The target was bacterial chorismate mutase.

Target sequence: MVQCRGIRGATTVEANTAEAIVQATRELLLALVEANGVEPDQIASIIFTTTRDLTATFPAVAARELGWIHVPLLCAHEMDVPGAPMGVVRVLMHVNTEKSPREIRHVYLRGARVLRPEFGQDLTVLTEDRRGMGGAEQ

Starting binder sequence: GTYRRFREIARRLSREGEPRLLITGPVPDPEDPSRRIYLYARIYASSEEEARRIAERAVEEFLQ

The two are predicted to dock like this:
């Protein structure tokens, strides 16, 4: 039976630049869909938050660049709680799936693994940028 | 679809070892060359060097 499931994720961003935010978010989004066997047309919505220090662009840009143009997206700043970690992008993704709640895999990458150690994955991300010699854009 | 084919290639080329999430791109979409896409797959290898060789072979096979 297909039901709506929520999938949580988070990662850290090394710098407040559009390239760093989009790259980290792309990694997180692809890790989420890979871990859960999700195709883009199963995604009902994605909510992104950034900590207040990440302002250079919208993390939702990553989803648009992946071609997920029909997925509803919402970006916001995360609750600004004193002492909370900075440099964090969080995702709440809602999907239509036959998976049970126990089969859902939440994904916490890089420095965000400290937020939910029980959901942290010992998974190295190997990223290859094939945009040629132009590299990162500023 | 397209992503499933890449993941199947990567699975076949994987070896024993630690899992890594390969993300590579943008590359031309073979089914619509006017589009650029990112490919992704879980690969298994005993070292980063082996993982990079597997990744290169997987992309080469996918783009043929």
């Amino acid at each position: 039976m297909v039901q709506c499931r929520g999938i949580r994720g988070a990662t850290t961003v090394e710098a407040n630049t559009a390239e760093a935010i989009v790259q980290a978010t792309r990694e997180l989004l692809l890790a989420l869909v890979e871990a859960n066997g999700v195709e883009p047309d199963q995604i009902a919505s994605i909510i992104f938050t950034t900590t207040r220090d990440l302002t250079a662009t919208f993390p939702a840009v990553a989803a648009r660049e992946l071609g997920w143009i029909h997925v509803p997206l919402l970006c916001a700043h995360e609750m600004d709680v004193p002492g909370a970690p900075m440099g964090v992008v969080r995702v709440l993704m809602h999907v239509n799936t036959e998976k049970s709640p126990r089969e859902i895999r939440h994904v916490y990458l890089r420095g965000a693994r400290v937020l939910r150690p029980e959901f942290g994955q010992d998974l190295t991300v190997l990223t290859e940028d094939r945009r040629g010699m132009g590299g990162a854009e500023q | 679809g397209t992503y499933r084919r890449f993941r199947e290639i990567a699975r076949r080329l994987s070896r024993e070892g630690e899992p890594r999430l390969l993300i590579t791109g943008p590359v031309p979409d073979p089914e619509d060359p006017s589009r650029r896409i990112y490919l992704y797959a879980r690969i298994y290898a005993s070292s980063e060097e082996e993982a990079r060789r597997i990744a290169e072979r997987a992309v080469e096979e996918f783009l043929q």

Every structure and outcome here reflects a computer's prediction of the interface, not a laboratory measurement.

Applied to the starting design, tyrosine in place of Arg20 was predicted to favor binding. On the binder's first strand, the arginine had only grazed the target's Leu123 and Thr124. The tyrosine lay against Thr124 and Leu126, probably giving that leucine a better nonpolar partner. This mutant became the running best.

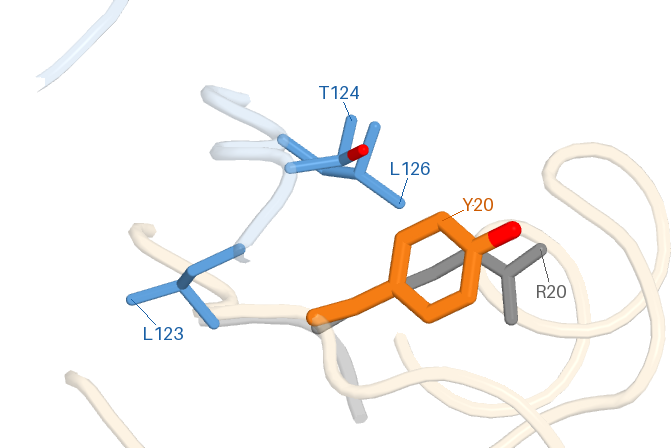
Tyrosine in place of Arg20 near the target's Leu123, Thr124 and Leu126, with the old side chain gray, the new one orange and target residues blue. Only one of the repeated predictions is pictured each time, with dashes for its possible hydrogen bonds; the description keeps to bonds found in a majority of the models.

In simulations of the complex, the mutant with threonine in place of Glu18 was predicted to bind about as favorably as the running best. This strand glutamate had sat near the target's Asp122, another negative charge, which threonine merely brushed. Removing the repulsion apparently mattered little, so Glu18 stayed.

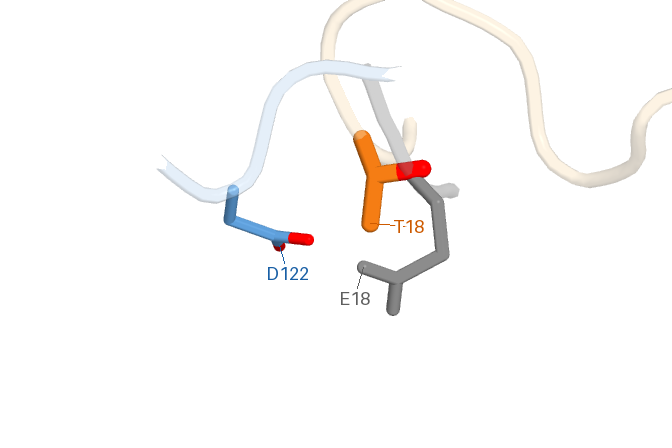
Threonine in place of Glu18, beside the target's Asp122.

Tryptophan in place of Leu21 versus the running best gave a large predicted advantage to the running best. The leucine had nestled among the target's Ala31, Glu34, Leu123 and Val125, while its backbone hydrogen-bonded to Thr124 and Leu126, pairing the binder's strand with the target's. The mutant could not be placed reliably, perhaps because the double ring overfilled that space.

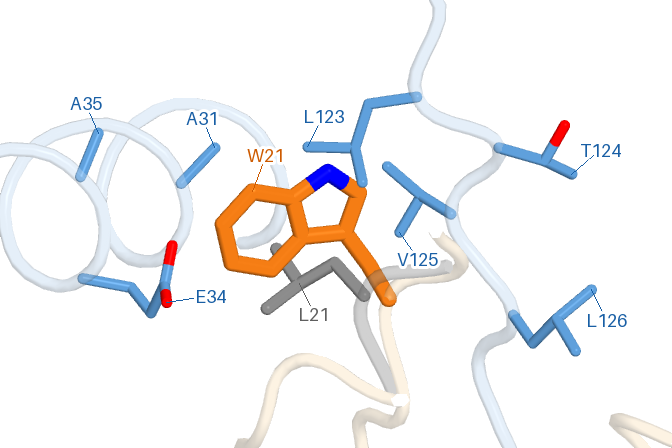
Tryptophan in place of Leu21, overlaid on the earlier pose with the target's Ala31, Glu34, Leu123 and Val125.

Together, arginine in place of Tyr38 and leucine in place of Arg42 were predicted to disfavor binding strongly. The loop tyrosine had touched the target's Leu66 and hydrogen-bonded to Arg26, while Arg42, on the second strand, had formed a salt bridge with Glu34. No dependable binding arrangement emerged. Either a positive charge beside the target's Arg26 or the missing bridge could have been responsible.

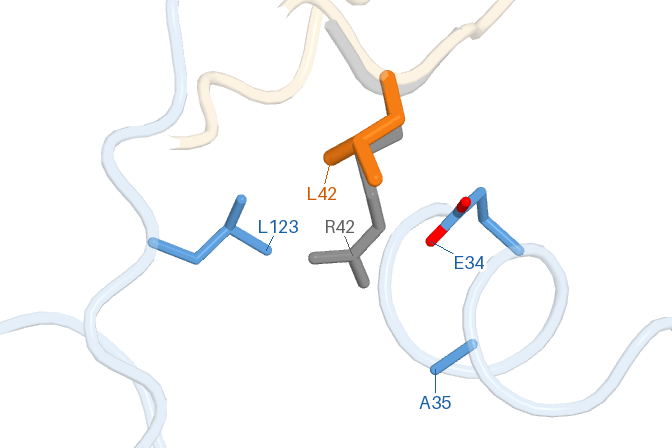
Leucine in place of Arg42, overlaid on the earlier pose with the target's Glu34, Ala35 and Leu123.

With methionine in place of Ile23, the mutant was predicted to bind far less favorably than the running best. The isoleucine had rested against the target's Glu27, Leu30 and Val125, its backbone paired with Leu126 and Glu128. The mutant's position was uncertain, suggesting that a flexible chain could not replace a compact, branched one suited to a strand.

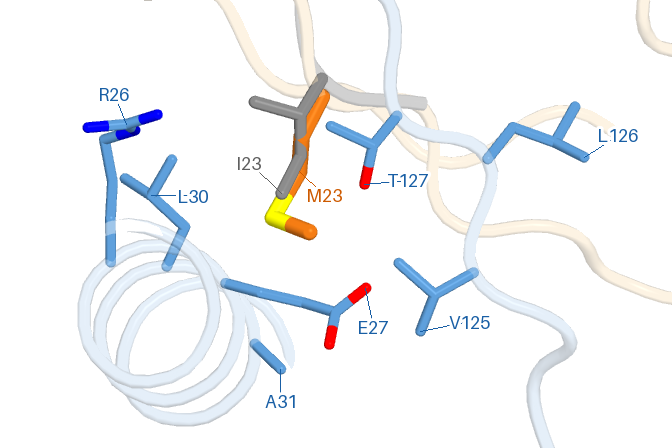
Methionine in place of Ile23, among the target's Glu27, Leu30 and Val125.

Histidine in place of Ala51, set against the running best, lost heavily in predicted binding. Both side chains, on the binder's second helix, only skimmed the target's Leu126. Contacts shifted a little around Glu128 and Arg130, but did not explain so large a drop.

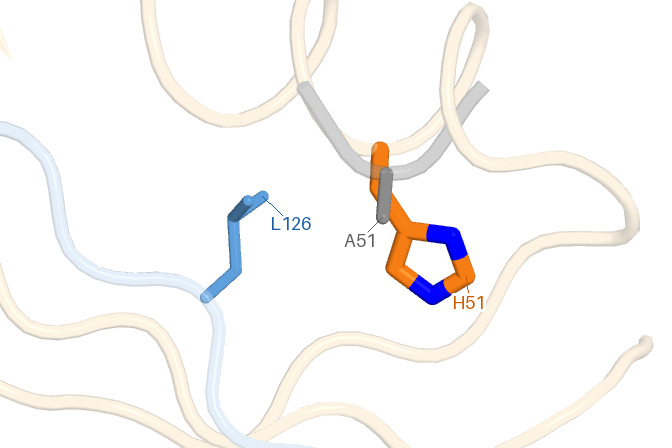
Histidine in place of Ala51, near the target's Leu126.

Applied to the running best, tyrosine in place of Thr24 disfavored predicted binding. The strand threonine had touched the target's Glu128 and Arg130, but tyrosine kept only Glu128, and the binder's Pro26 lost contact with the target's Arg131. The ring may have been too bulky for this end of the pairing.

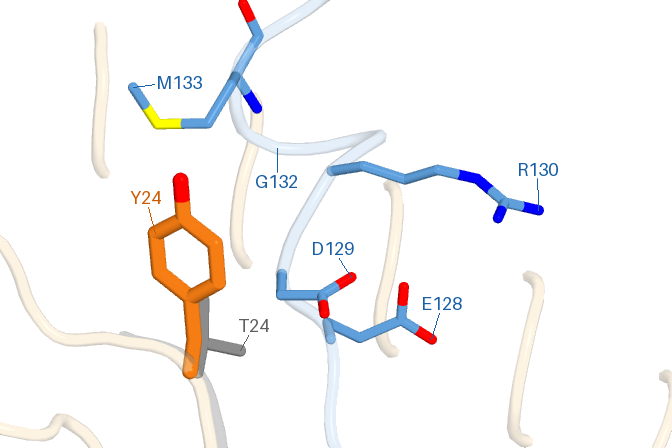
Tyrosine in place of Thr24, with the target's Glu128, Asp129 and Arg130.

In simulations, the mutant with arginine in place of Ala55 was predicted to bind more favorably than the running best. The alanine, on the second helix, had made no lasting target contact. Arginine reached across to hydrogen-bond with the backbone of the target's Leu126 and lie along Glu128, where its positive charge was probably welcome. This change joined Tyr20 in the running best.

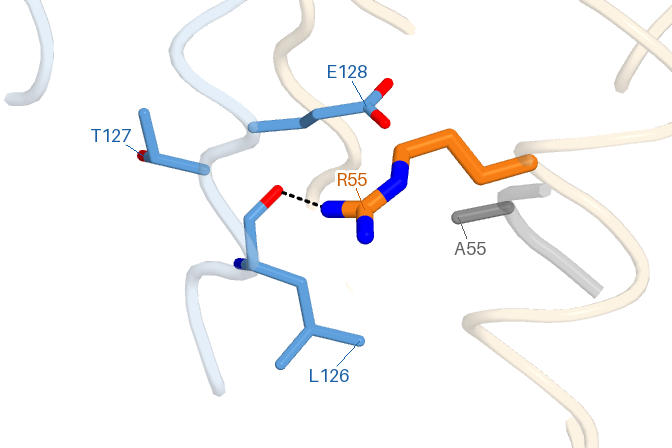
Arginine in place of Ala55, with the target's Leu126, Thr127 and Glu128.

For leucine in place of Tyr40 plus isoleucine in place of Arg42, the predicted advantage went decisively to the running best. On the second strand, leucine kept the tyrosine's contacts with the target's Leu30 and Glu34 but missed Val33. Isoleucine picked up Ala35 but could not form the salt bridge to Glu34. The binder's Arg7 switched from the target's Glu39 to Glu34, evidently without making up the loss. Neither change could be blamed alone.

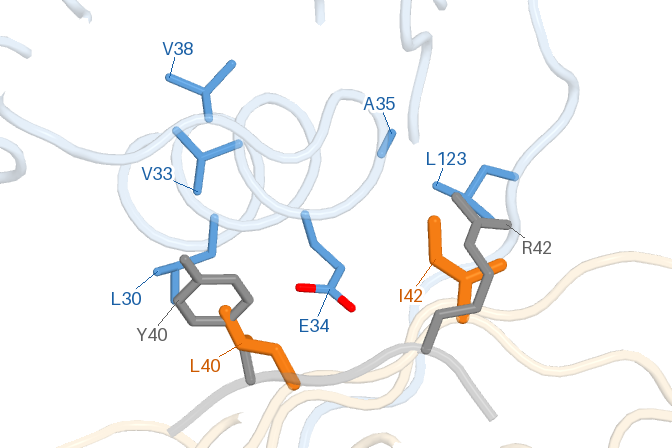
Leucine in place of Tyr40 and isoleucine in place of Arg42, with the target's Leu30, Val33, Glu34 and Ala35.

Aspartate in place of Tyr38 was predicted to disfavor binding sharply. The tyrosine's contacts with the target's Arg26 and Leu66 vanished, and the new negative charge sat near the target's Glu27. Lost ring surface and repulsion probably both contributed.

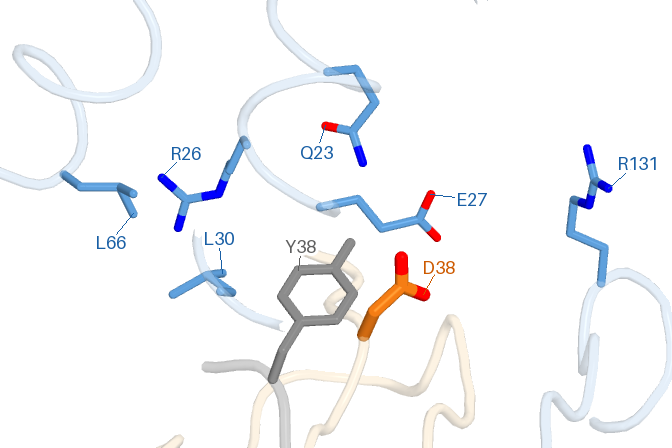
Aspartate in place of Tyr38, with the target's Arg26, Glu27 and Leu66.

The mutant with isoleucine in place of Leu21 was computed to bind less favorably than the running best. Strand pairing survived, but the side chain no longer reached the target's Ala31, and the binder's Pro19 slipped off the target's Leu123. Since the isomers differ only in branching, shape seemed to matter here.

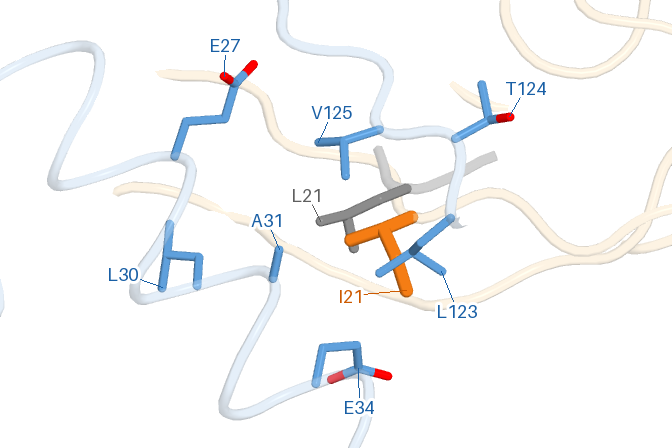
Isoleucine in place of Leu21, among the target's Ala31, Glu34, Leu123 and Val125.

Histidine in place of Thr24 versus the running best left the predicted advantage with the running best. Histidine preserved the hydrogen bond that threonine now made to the target's Glu128 and added contact with Arg130, so the contacts did not explain the result. As with tyrosine, a ring may have suited this strand position less than a small, branched side chain.

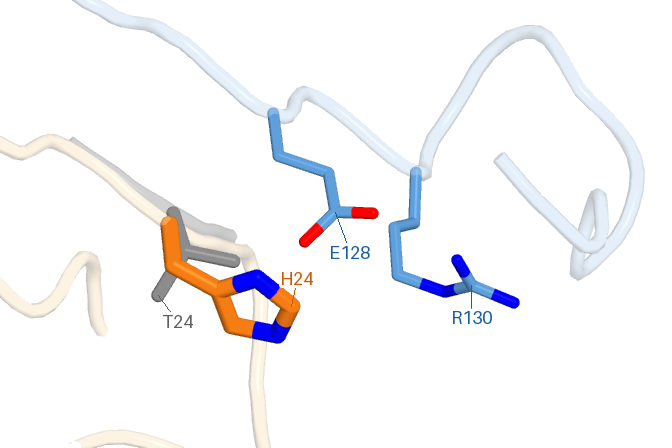
Histidine in place of Thr24, with the target's Glu128 and Arg130.

Applied to the running best, glycine in place of Leu21 greatly disfavored predicted binding. The backbone hydrogen bonds to the target's Thr124 and Leu126 remained, but nothing filled the space among Ala31, Glu34, Leu123 and Val125. Strand pairing apparently needed that side chain's support.

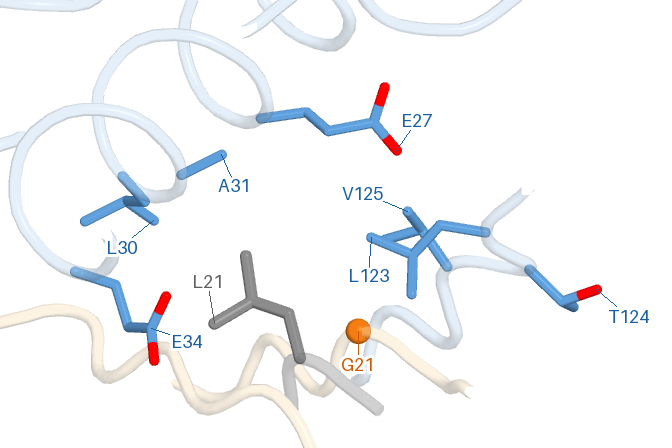
Glycine in place of Leu21, with the target's Ala31, Glu34, Leu123 and Val125.

In simulations, the mutant with proline in place of Leu21 was predicted to bind much less favorably than the running best, and no trustworthy placement was found. Proline lacks a backbone amide hydrogen, so it probably disrupted the pairing with the target's Thr124 and Leu126, besides giving up leucine's reach.

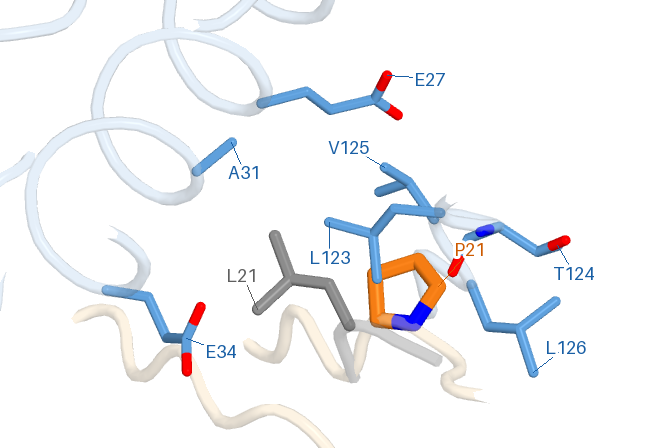
Proline in place of Leu21, overlaid on the earlier pose with the target's Thr124, Val125 and Leu126.

Tyrosine in place of Arg36 with asparagine in place of Leu63 roughly tied the running best in predicted binding. The loop arginine had formed a salt bridge with the target's Glu137, and the helix leucine had grazed Arg130. Neither replacement held a target contact, suggesting that both sites were peripheral. The pair was not kept.

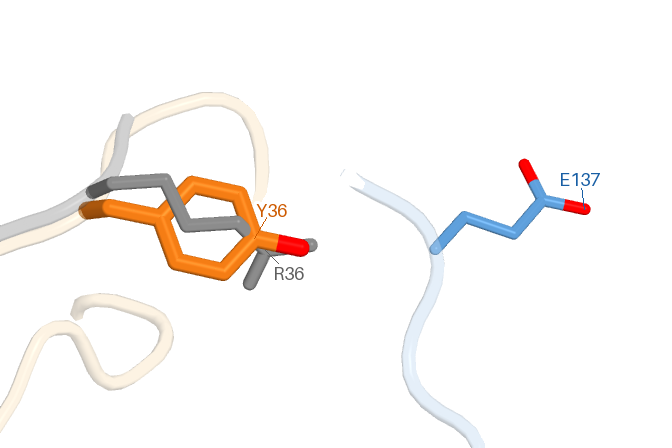
Tyrosine in place of Arg36, with the target's Glu137.

Histidine in place of Ile23, combined with lysine in place of Arg42, was predicted to disfavor binding severely, and the complex could not be modelled with confidence. Lysine retained the charge that had paired with the target's Glu34, whereas histidine brought a polar ring to isoleucine's snug site by Leu30 and Val125. The methionine result made position 23 a plausible culprit, though these changes were not separated.

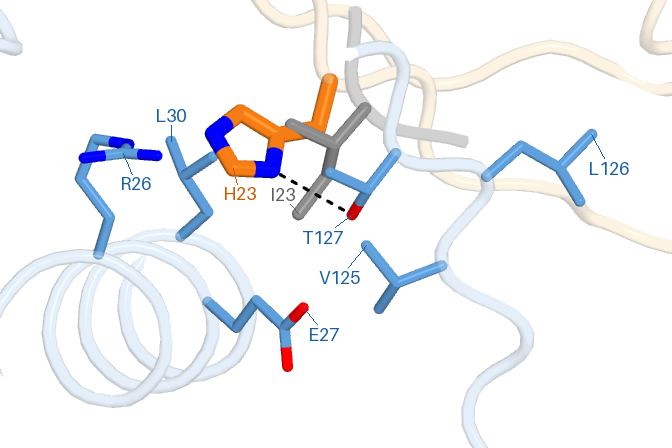
Histidine in place of Ile23, among the target's Glu27, Leu30, Val125 and Thr127.

The mutant with tyrosine in place of both Arg7 and Leu22 was computed to bind far less favorably than the running best. On the first helix, a salt bridge to the target's Glu39 gave way to a hydrogen bond with Glu34. On the strand, Tyr22 still met the target's Leu126, but neighboring Ile23 lost the target's Val125. The lost bridge or a disturbed strand might have been the cause.

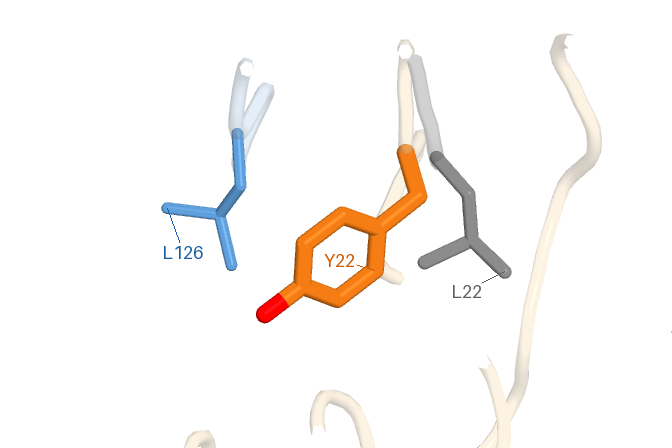
Tyrosine in place of Leu22, beside the target's Leu126.

Valine in place of Thr24 with tryptophan in place of Tyr38, compared with the running best, gave the predicted advantage to the mutant. Valine, shaped like threonine, surrendered the hydrogen bond to the target's Glu128 but touched both Glu128 and Arg130. Tryptophan lost the hydrogen bond to the target's Arg26, yet still covered Arg26 and Leu66 and extended to Asp129. The binder's Arg55 also gained a salt bridge with the target's Glu128. Broader contact may have outweighed the lost bonds, though neither change was tested alone. Both were kept.

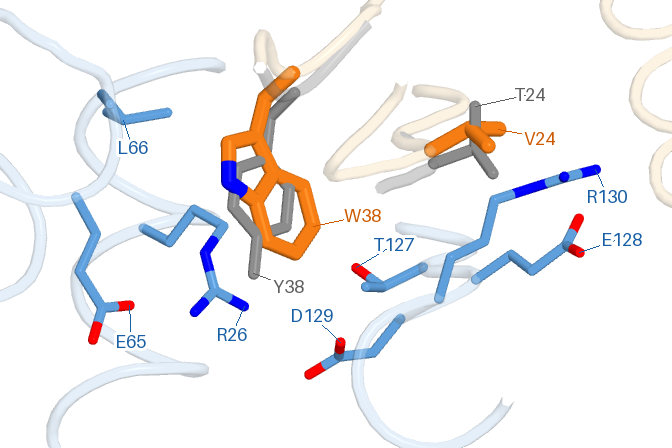
Valine in place of Thr24 and tryptophan in place of Tyr38, with the target's Arg26, Leu66, Glu128, Asp129 and Arg130.

That mutant, carrying Tyr20, Val24, Trp38 and Arg55, was the best overall, with a confidently modelled interface and far better predicted binding than the start.

Final binder sequence: GTYRRFREIARRLSREGEPYLLIVGPVPDPEDPSRRIWLYARIYASSEEEARRIRERAVEEFLQ

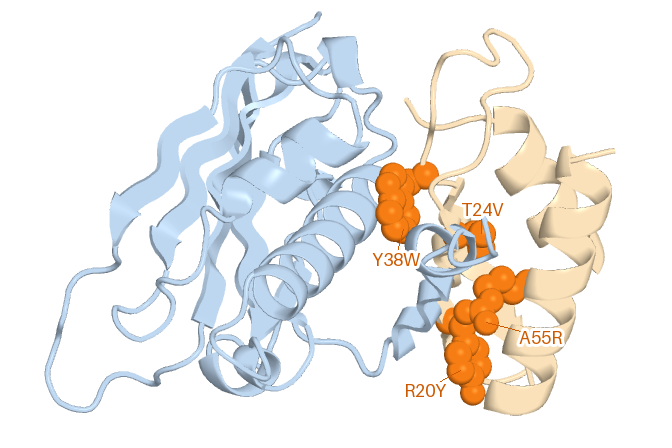
The final complex, with the target pale blue, the binder pale orange and the changed side chains as orange spheres.

The predictions favored a binder strand paired with the target from Thr124 to Arg130, anchored by leucine at binder position 21 and isoleucine at 23. They also favored tyrosine at 20 against the target's Leu126, a small branched residue at 24, a large aromatic at 38 over the target's Arg26 and Leu66, and arginine at 55 reaching Glu128. The binder's Arg7, Leu22, Tyr40 and Arg42 seemed worth keeping, though they were changed only in pairs.

The predictions argued against replacing either anchor, even with a similar hydrophobic residue, and against rings at 24, histidine at 51 or a negative charge at 38. Above all, they favored a well-fitted strand, with added contact coming from the side chains around it.